A binder for this site has to solve two kinds of chemistry at once. The target, a class I SAM-dependent methyltransferase from Cyanophyceae, presents a β-strand with backbone groups available for hydrogen bonding, right beside a surface that mixes aromatic rings with charged side chains. The difficulty is to cover the greasy parts without stripping water from polar groups and leaving them unpaired. All the structures and binding outcomes here are predictions from modeled complexes, and none has been measured.

The target sequence is: MKFDRPEQQIQKSWEANADAWTRAIEQNSIESRRAATDEAILQAVLRYGHRRVLDVGCGEGWLGRALAKHGVEVVGVDASRGLIDRAIEKSSGCFRAIGYDDIIADPLILGQSYDGIVCNFSLLGEEIGGLLRSLRQATVSDGHLLIQTVHPFTACQQQPYVDGWKIETFDNFGGAFREPMPWYFRTVSSWFQQVSKSGWRVCEFQEPIHPQTKIPLSMLLICQSPDD

The starting minibinder, 84 residues long, is: MSLEKELSKSEEGKYLLLIVALFKYSDSVKFIRGNKIRELKNGDEMTKDELVKRLKKIAKRAGISEDEFKEYLKENGLTSESLE

The two are predicted to dock like this:
């Protein structure tokens, strides 16, 4: 059954599951992350956003901590106060509890001159165009937007391959997760459309694979703003 | 659309879905899967006519009607001039 207000339930799920997420990341217990997707986004950022990075939907800050070891300045934002409190506890980095609507209302709220903007499994709602347009304003002219998401071909499984709301129950994540999370599935074509109409252009398409099964675990899009 | 679902079931179909996205939304994309790296440029992988022919073959095998196939082409900017 679908939620009446799925974007609000996304936020509720992240807040209710903040401790479970923190523990899962500390224990490295999520196989897809361990197998491929953490390394994929880290290496992509080091290649394309190597100086000043905005981590949008940063959770408890693991990517910022990893990037800081390479001398990258990172600002992390997440709507969940609980996750941000954990991020602040774990490092001296810059973390702020700010939702996407605040970024849309004031693109300068997070500062400017980012050469990398990262959305790592954090674009879960149906409407993302406003956010992506606002993030362009914070990005330097030769900067990049990096989006990692569940791979549309593997996430579809037995469901129709068409945009629409799905529900993550966390059955495969262990027993500590309390609240299911709706998320908006997009086809590959729909992802390219969202990026394009938001004033970005996909320049690189990666498929991080599981090293043993060879199955793509995620889709990672590197995008740049057009000249002008 | 049922054609996109059918395409998502095979490696050839998934490749064609990427090429369709390139024709509609981008000039070129660097593609990385595992240790394989290649640049996929619009028009260099295959021509528009070649793409449409391959899509049509899969659509026919899947039992997708000519009208549904034409709608898919229109939705993705692959409408060719009438082929006689």
């Amino acid at each position: 059954m679908k939620f009446d207000r799925p974007e609000q339930q996304i936020q509720k799920s992240w807040e209710a599951n903040a401790d479970a997420w923190t523990r899962a990341i500390e224990q490295n217990s999520i196989e897809s992350r361990r197998a491929a997707t953490d390394e994929a986004i880290l290496q992509a950022v080091l290649r394309y956003g190597h100086r000043r990075v905005l981590d949008v939907g940063c959770g408890e800050g693991w990517l910022g901590r990893a990037l800081a070891k390479h001398g990258v300045e990172v600002v992390g934002v997440d709507a969940s106060r609980g996750l941000i409190d954990r991020a602040i506890e774990k490092s001296s980095g810059c973390f702020r509890a700010i939702g996407y609507d605040d970024i849309i209302a004031d693109p300068l709220i997070l500062g400017q001159s980012y050469d990398g903007i990262v959305c790592n499994f954090s674009l879960l709602g149906e409407e993302i165009g406003g956010l992506l347009r606002s993030l362009r304003q914070a990005t330097v002219s030769d900067g990049h937007l990096l989006i990692q998401t569940v791979h549309p071909f593997t996430a579809c499984q037995q469901q129709p391959y068409v945009d629409g709301w799905k529900i993550e129950t966390f059955d495969n994540f262990g027993g500590a997760f309390r609240e299911p999370m709706p998320w908006y599935f997009r086809t590959v074509s729909s992802w390219f459309q969202q990026v394009s109409k938001s004033g970005w252009r996909v320049c690189e398409f990666q498929e991080p694979i599981h090293p043993q099964t060879k199955i793509p675990l995620s889709m990672l899009l590197i995008c740049q703003s057009p000249d002008d | 659309m049922s054609l996109e679902k059918e395409l998502s079931k095979s490696e050839e179909g998934k490749y064609l879905l990427l090429i369709v996205a390139l024709f509609k939304y981008s000039d070129s994309v660097k593609f990385i899967r595992g240790n394989k790296i290649r640049e996929l440029k619009n028009g260099d992988e295959m021509t528009k006519d070649e793409l449409v022919k391959r899509l049509k073959k899969i659509a026919k095998r899947a039992g997708i009607s000519e009208d549904e196939f034409k709608e898919y082409l229109k939705e993705n900017g692959l409408t060719s001039e009438s082929l006689e």

Each mutant carries one edit to the binder and is compared with the template, meaning the best design so far, initially the starting sequence.

Arg33→Leu is expected to hurt badly. In the template, this arginine on the binder's first strand lies against target Glu207 and forms a salt bridge with it. Leucine has no charge to offer the carboxylate, which is a plausible cause, but the mutant cannot be placed reliably on the target, so its contacts are unknown.

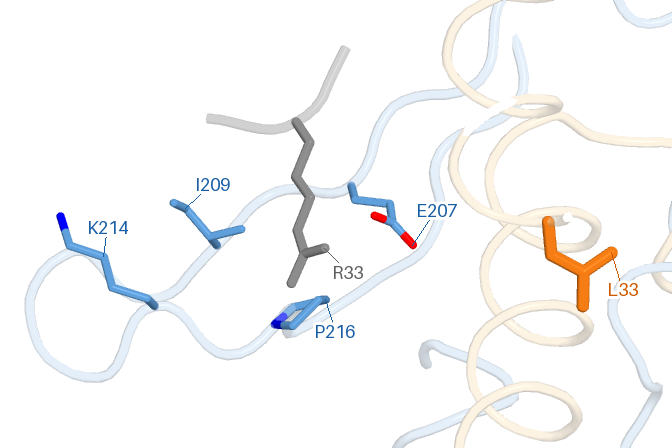
Arg33→Leu laid onto the template's pose, with the old side chain in gray, the new one in orange, and target Glu207, Ile209, Lys214 and Pro216 in blue. Only one of the repeated predictions is pictured each time, with dashes for its possible hydrogen bonds; a bond that most other predictions lack is treated as absent in the text.

Tyr25→Val, in the second helix, is predicted to be harmful. Tyrosine reaches across Phe192, Gln193 and Ser196 on a target helix, whereas valine touches only Phe192. Binder Ala21 picks up target Val188, but that apparently does not make up for the surface the ring covers. Tyrosine stays.

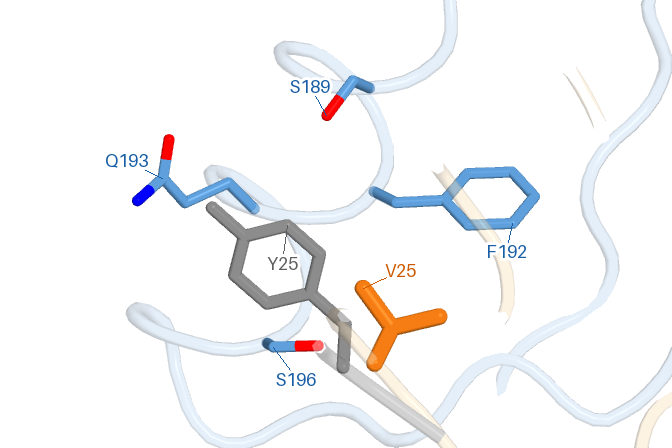
Tyr25→Val beside target Ser189, Phe192, Gln193 and Ser196.

With Arg33→Tyr, the prediction is again harmful. Tyrosine can donate a hydrogen bond, but it cannot reproduce arginine's charge pairing with target Glu207. The modeled placement is too uncertain to say what the ring does instead, and the edit is dropped.

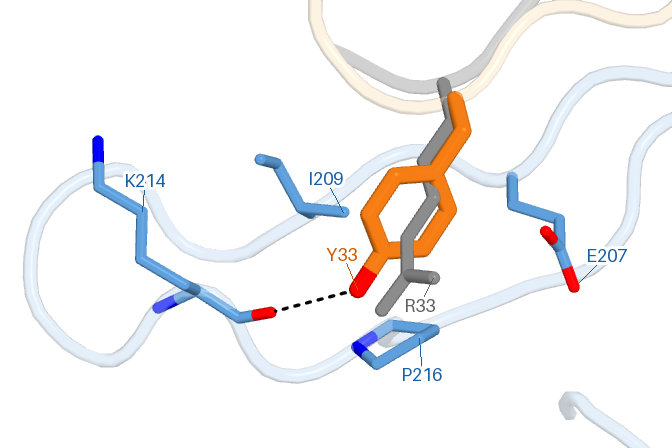
Arg33→Tyr with target Glu207, Ile209, Lys214 and Pro216.

Lys14→Leu is expected to make little difference. The lysine, in the second helix, rests against target Phe153, while leucine finds no lasting partner. Binder Leu17 also loses Phe153, and binder Lys30 gains a salt bridge to target Glu204. These shifts may offset one another, and the template keeps its lysine. A greasier residue near an aromatic ring does not automatically pack against it.

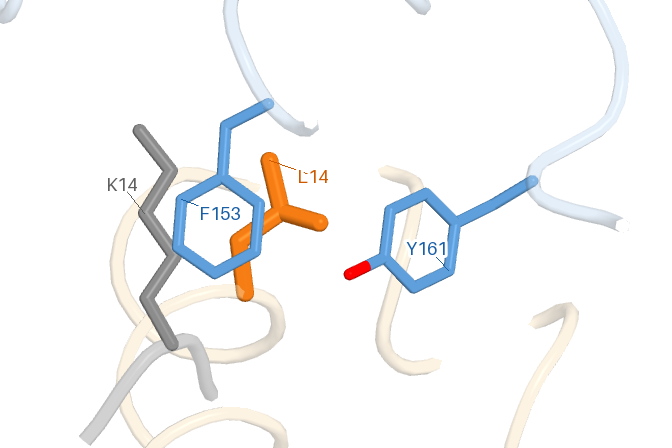
Lys14→Leu near target Phe153 and Tyr161.

On the first strand, Ile32→Val is predicted to be harmless, with no gain to carry forward. Both residues contact target Glu204 and Gln206, and both make backbone hydrogen bonds with target Phe205 and Glu207. Valine is also β-branched and well suited to a strand, so the extra methyl group of isoleucine seems dispensable.

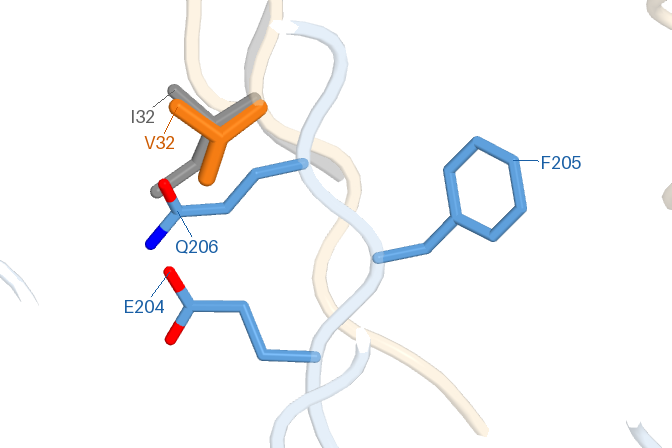
Ile32→Val alongside target Glu204, Phe205 and Gln206.

Arg33→Ile is predicted to be very harmful. The salt bridge to target Glu207 is no longer possible, and no trustworthy bound arrangement emerges. Isoleucine generally favors strands, so the likelier problem is the loss of arginine's charge and reach. Arginine is retained.

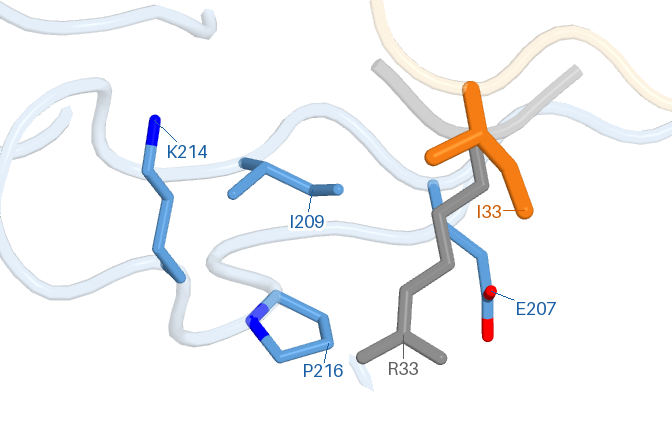
Arg33→Ile shown with target Glu207, Ile209, Lys214 and Pro216.

Phe31→Tyr is expected to help, and this mutant becomes the template. The ring, on the first strand, still lies against target Phe205 and Glu207, and it now also hydrogen-bonds to Glu207. Nearby, binder Val29 gains contact with target Cys203. Tyrosine probably suits this spot because it serves both neighbors, offering a ring to the phenylalanine and a hydroxyl to the glutamate.

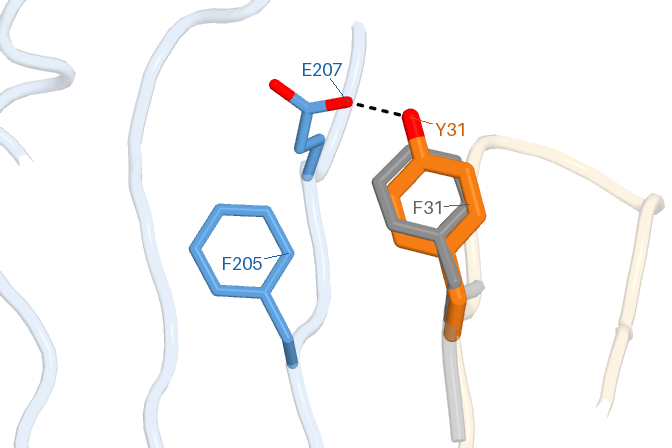
Phe31→Tyr next to target Phe205 and Glu207.

In the first helix, Ser8→Tyr comes out neutral in the prediction. Serine touches only target Tyr161. Tyrosine contacts target Phe153, Cys156 and Tyr161 and hydrogen-bonds to the target backbone at Phe153 and Gln157. The contacts alone do not explain why this brings no gain, though fitting a large ring and desolvating its hydroxyl may carry a cost. The edit is not kept.

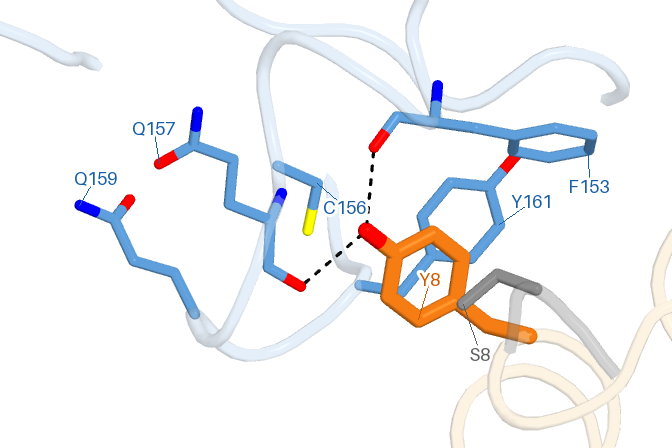
Ser8→Tyr among target Phe153, Cys156, Gln157, Gln159 and Tyr161.

Tyr25→Ser is expected to hurt and is set aside. Serine stays in touch with target Phe192 but gives up Gln193 and Ser196. On the strand, binder Val29 loses target Cys203, and binder Arg33 loses the contact it has with target Ile209 in this template. A hydroxyl on a short side chain appears to be no substitute for tyrosine's size.

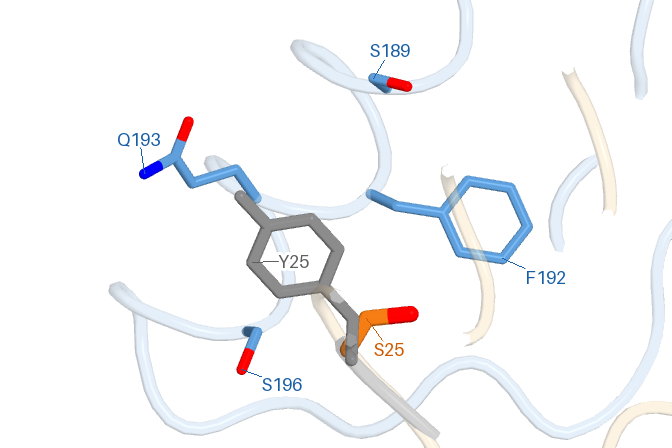
Tyr25→Ser facing target Ser189, Phe192, Gln193 and Ser196.

Arg33→Leu, now on the template carrying Tyr31, is once more predicted to be severely harmful. Here arginine contacts target Ile209 as well as pairing with Glu207, while the leucine mutant has no dependable pose. The hydrogen bond that binder Tyr31 offers the same glutamate seems unable to stand in for the charge.

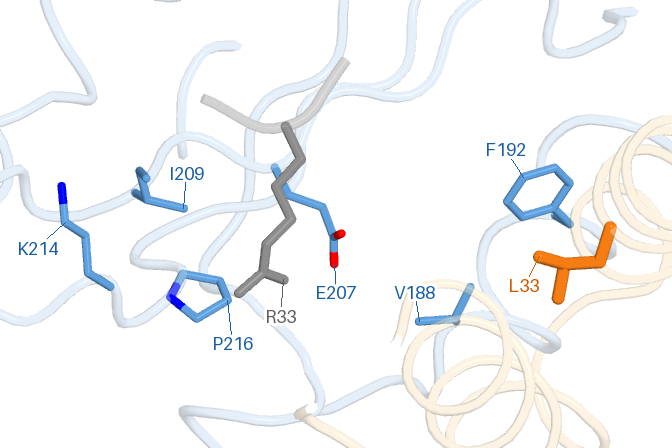
Arg33→Leu laid onto the template's pose, with target residues including Glu207, Ile209, Lys214 and Pro216.

Asp27→Glu should be harmless, according to the prediction. This position sits in the loop between the second helix and the first strand, and neither acid makes a persistent contact with the target. That fits an unchanged outcome, and aspartate remains.

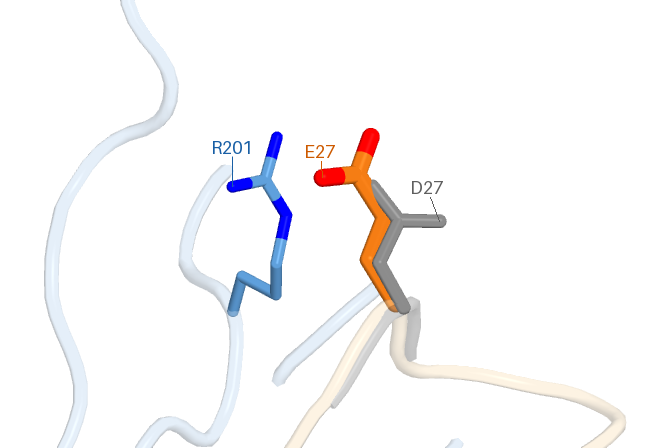
Asp27→Glu with target Arg201.

Ser8→Leu is predicted to be helpful and joins Tyr31 in the template. Leucine keeps serine's contact with target Tyr161 and adds target Phe153. The second helix also settles differently: binder Leu18 gains target Phe153 and Val188, while binder Ala21 trades target Phe192 for Ser189. Since tyrosine at position 8 also reaches Phe153 without a benefit, the advantage may lie in a moderately sized, wholly nonpolar side chain that lets its neighbors pack well.

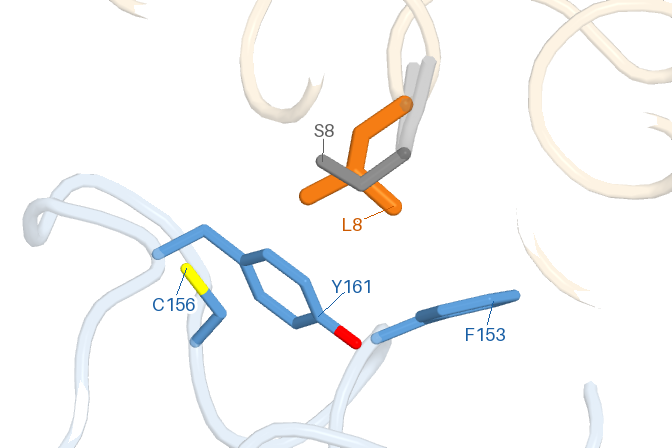
Ser8→Leu beside target Phe153, Cys156 and Tyr161.

Tyr25→Ala is expected to hurt a great deal, so the template stands. Tyrosine here covers target Phe192 and Gln193, and alanine keeps only Phe192. Binder Leu22 also loses Phe192, and binder Ser26 loses its hydrogen bond to the backbone of target Val202. Some changes look favorable: binder Lys24 meets target Ser189, and binder Lys30 leaves the like-charged target Arg47 and pairs with Glu204. They do not rescue the mutant, which suggests that the large ring supports the surrounding interface as well as making its own contacts.

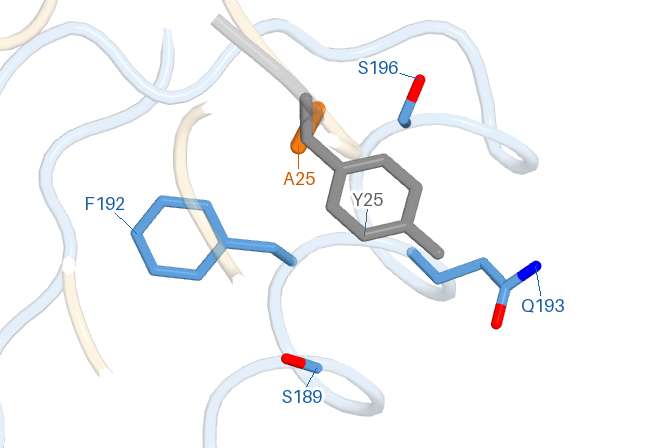
Tyr25→Ala with target Ser189, Phe192, Gln193 and Ser196.

About a helical turn away, Leu22→Val is expected to help, and it is carried forward with Leu8 and Tyr31. Either side chain touches target Phe192, but with valine in place, binder Ala21 regains its contact with that ring. One reading is that the shorter residue lets the helix sit more snugly against the target.

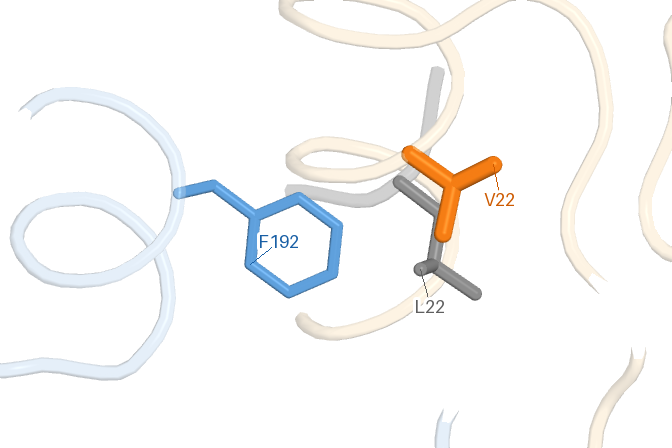
Leu22→Val next to target Phe192.

Ile37→Glu, on the second strand, is predicted to be neither helpful nor harmful. Neither residue steadily engages the target, which may be why such a large chemical change is tolerated. Binder Leu18 loses target Phe153 and Val188 without an evident penalty. The template keeps isoleucine.

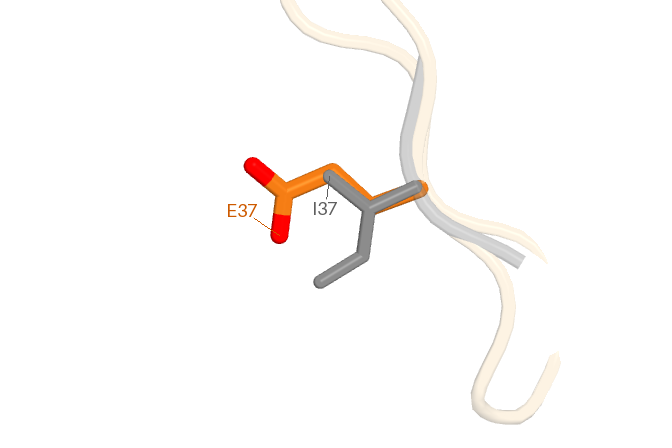
Ile37→Glu, with no target residue close enough to be drawn.

For Lys30→Gln, essentially no change is expected. Glutamine removes a positive charge lying close to target Arg47, while preserving the contact with target Glu204 and the backbone hydrogen bonds to target Cys203 and Phe205. The repulsion is presumably mild, and this strand position seems to contribute mainly through its backbone. Lysine stays.

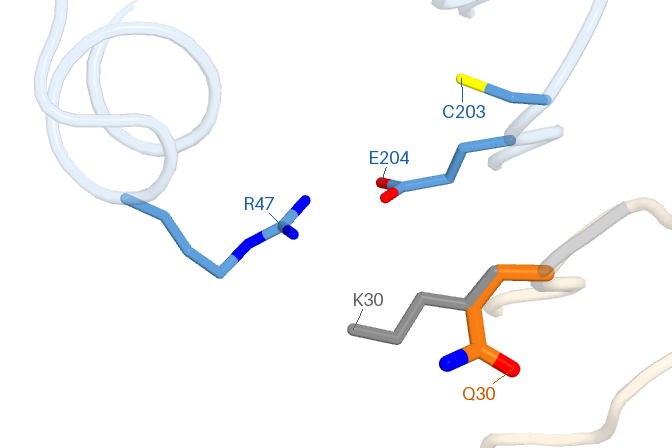
Lys30→Gln near target Arg47, Cys203 and Glu204.

Asp27→Glu, repeated on the current template, is predicted to be harmful and is rejected. Aspartate now just grazes target Arg201, whereas glutamate has no stable contact. So faint an interaction does not convincingly explain the loss, but the result shows that an edit that is neutral on one template need not be neutral on another.

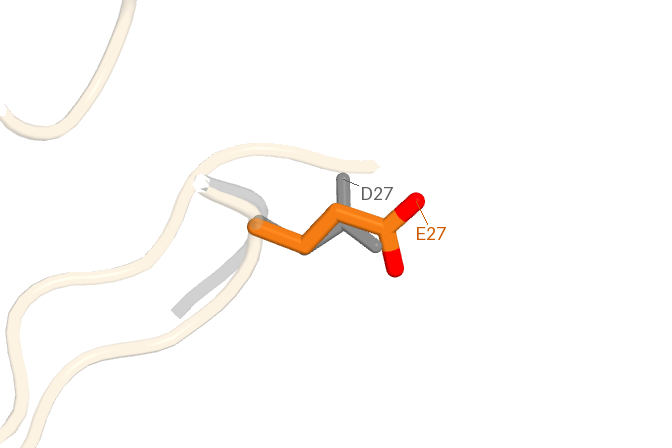
Asp27→Glu, with no target residue within drawing distance.

Val29→Trp is expected to hurt severely. Valine, on the first strand, nestles along target Val202, Cys203, Glu204 and Phe205. Tryptophan keeps Val202 and Phe205 and reaches target Phe192, but gives up Cys203 and Glu204. Meanwhile binder Val22 loses Phe192, and binder Ser26 loses its hydrogen bond to the target's Val202 backbone. The indole probably crowds the place where the binder's helix, loop and strand meet the target, and valine is kept.

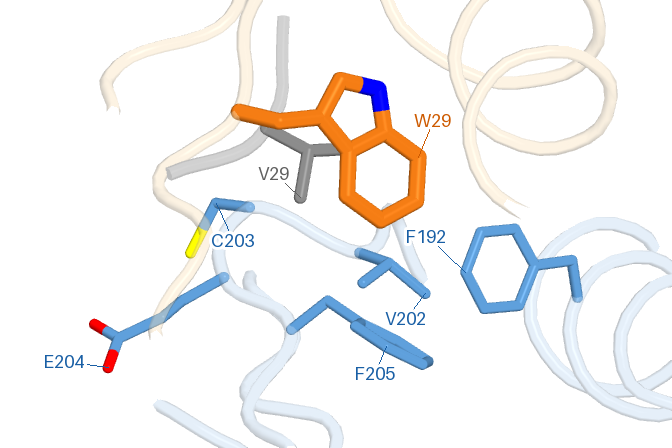
Val29→Trp among target Phe192, Val202, Cys203, Glu204 and Phe205.

The best design of the series combines Ser8→Leu, Leu22→Val and Phe31→Tyr. It is predicted to bind far better than the start, and its interface is modeled with confidence.

Its sequence is: MSLEKELLKSEEGKYLLLIVAVFKYSDSVKYIRGNKIRELKNGDEMTKDELVKRLKKIAKRAGISEDEFKEYLKENGLTSESLE

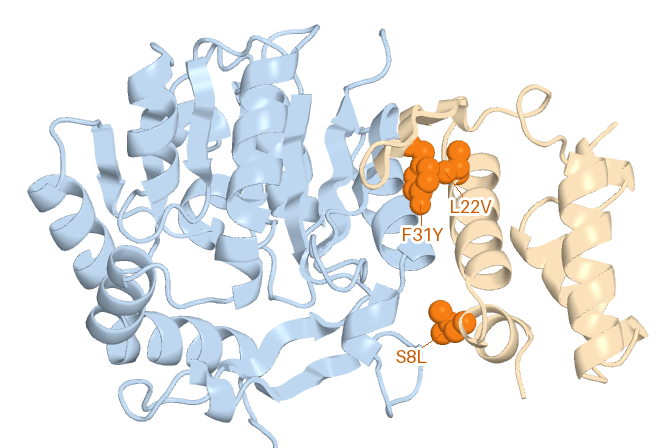
The whole final complex, with the target in pale blue, the binder in pale orange, and the side chains from Ser8→Leu, Leu22→Val and Phe31→Tyr as orange spheres.

For this target, the predictions favor a binder strand that pairs, through the backbones of residues 30 and 32, with target Cys203, Phe205 and Glu207. Those binder positions tolerate the modest side-chain changes tried, while their neighbors are more selective. Position 29 prefers compact valine to tryptophan, position 31 benefits from a ring that can also hydrogen-bond to target Glu207, and position 33 favors arginine over every uncharged replacement tried. In the final model, that arginine pairs with target Glu207, lies against Ile209 and Pro216, and hydrogen-bonds to the backbone of Lys214.

On the binder's helices, the predictions favor matching size to each of the target's aromatic patches: leucine at 8 against Phe153 and Tyr161, valine at 22 against Phe192, and tyrosine at 25 across Phe192, Gln193 and Ser196. The binder's loop is best left with Ser26 bonded to the target backbone and aspartate at 27. The things to avoid are removing the charge at 33, shrinking the side chain at 25, putting a bulky ring at 29, and assuming that extra contacts alone will improve predicted binding.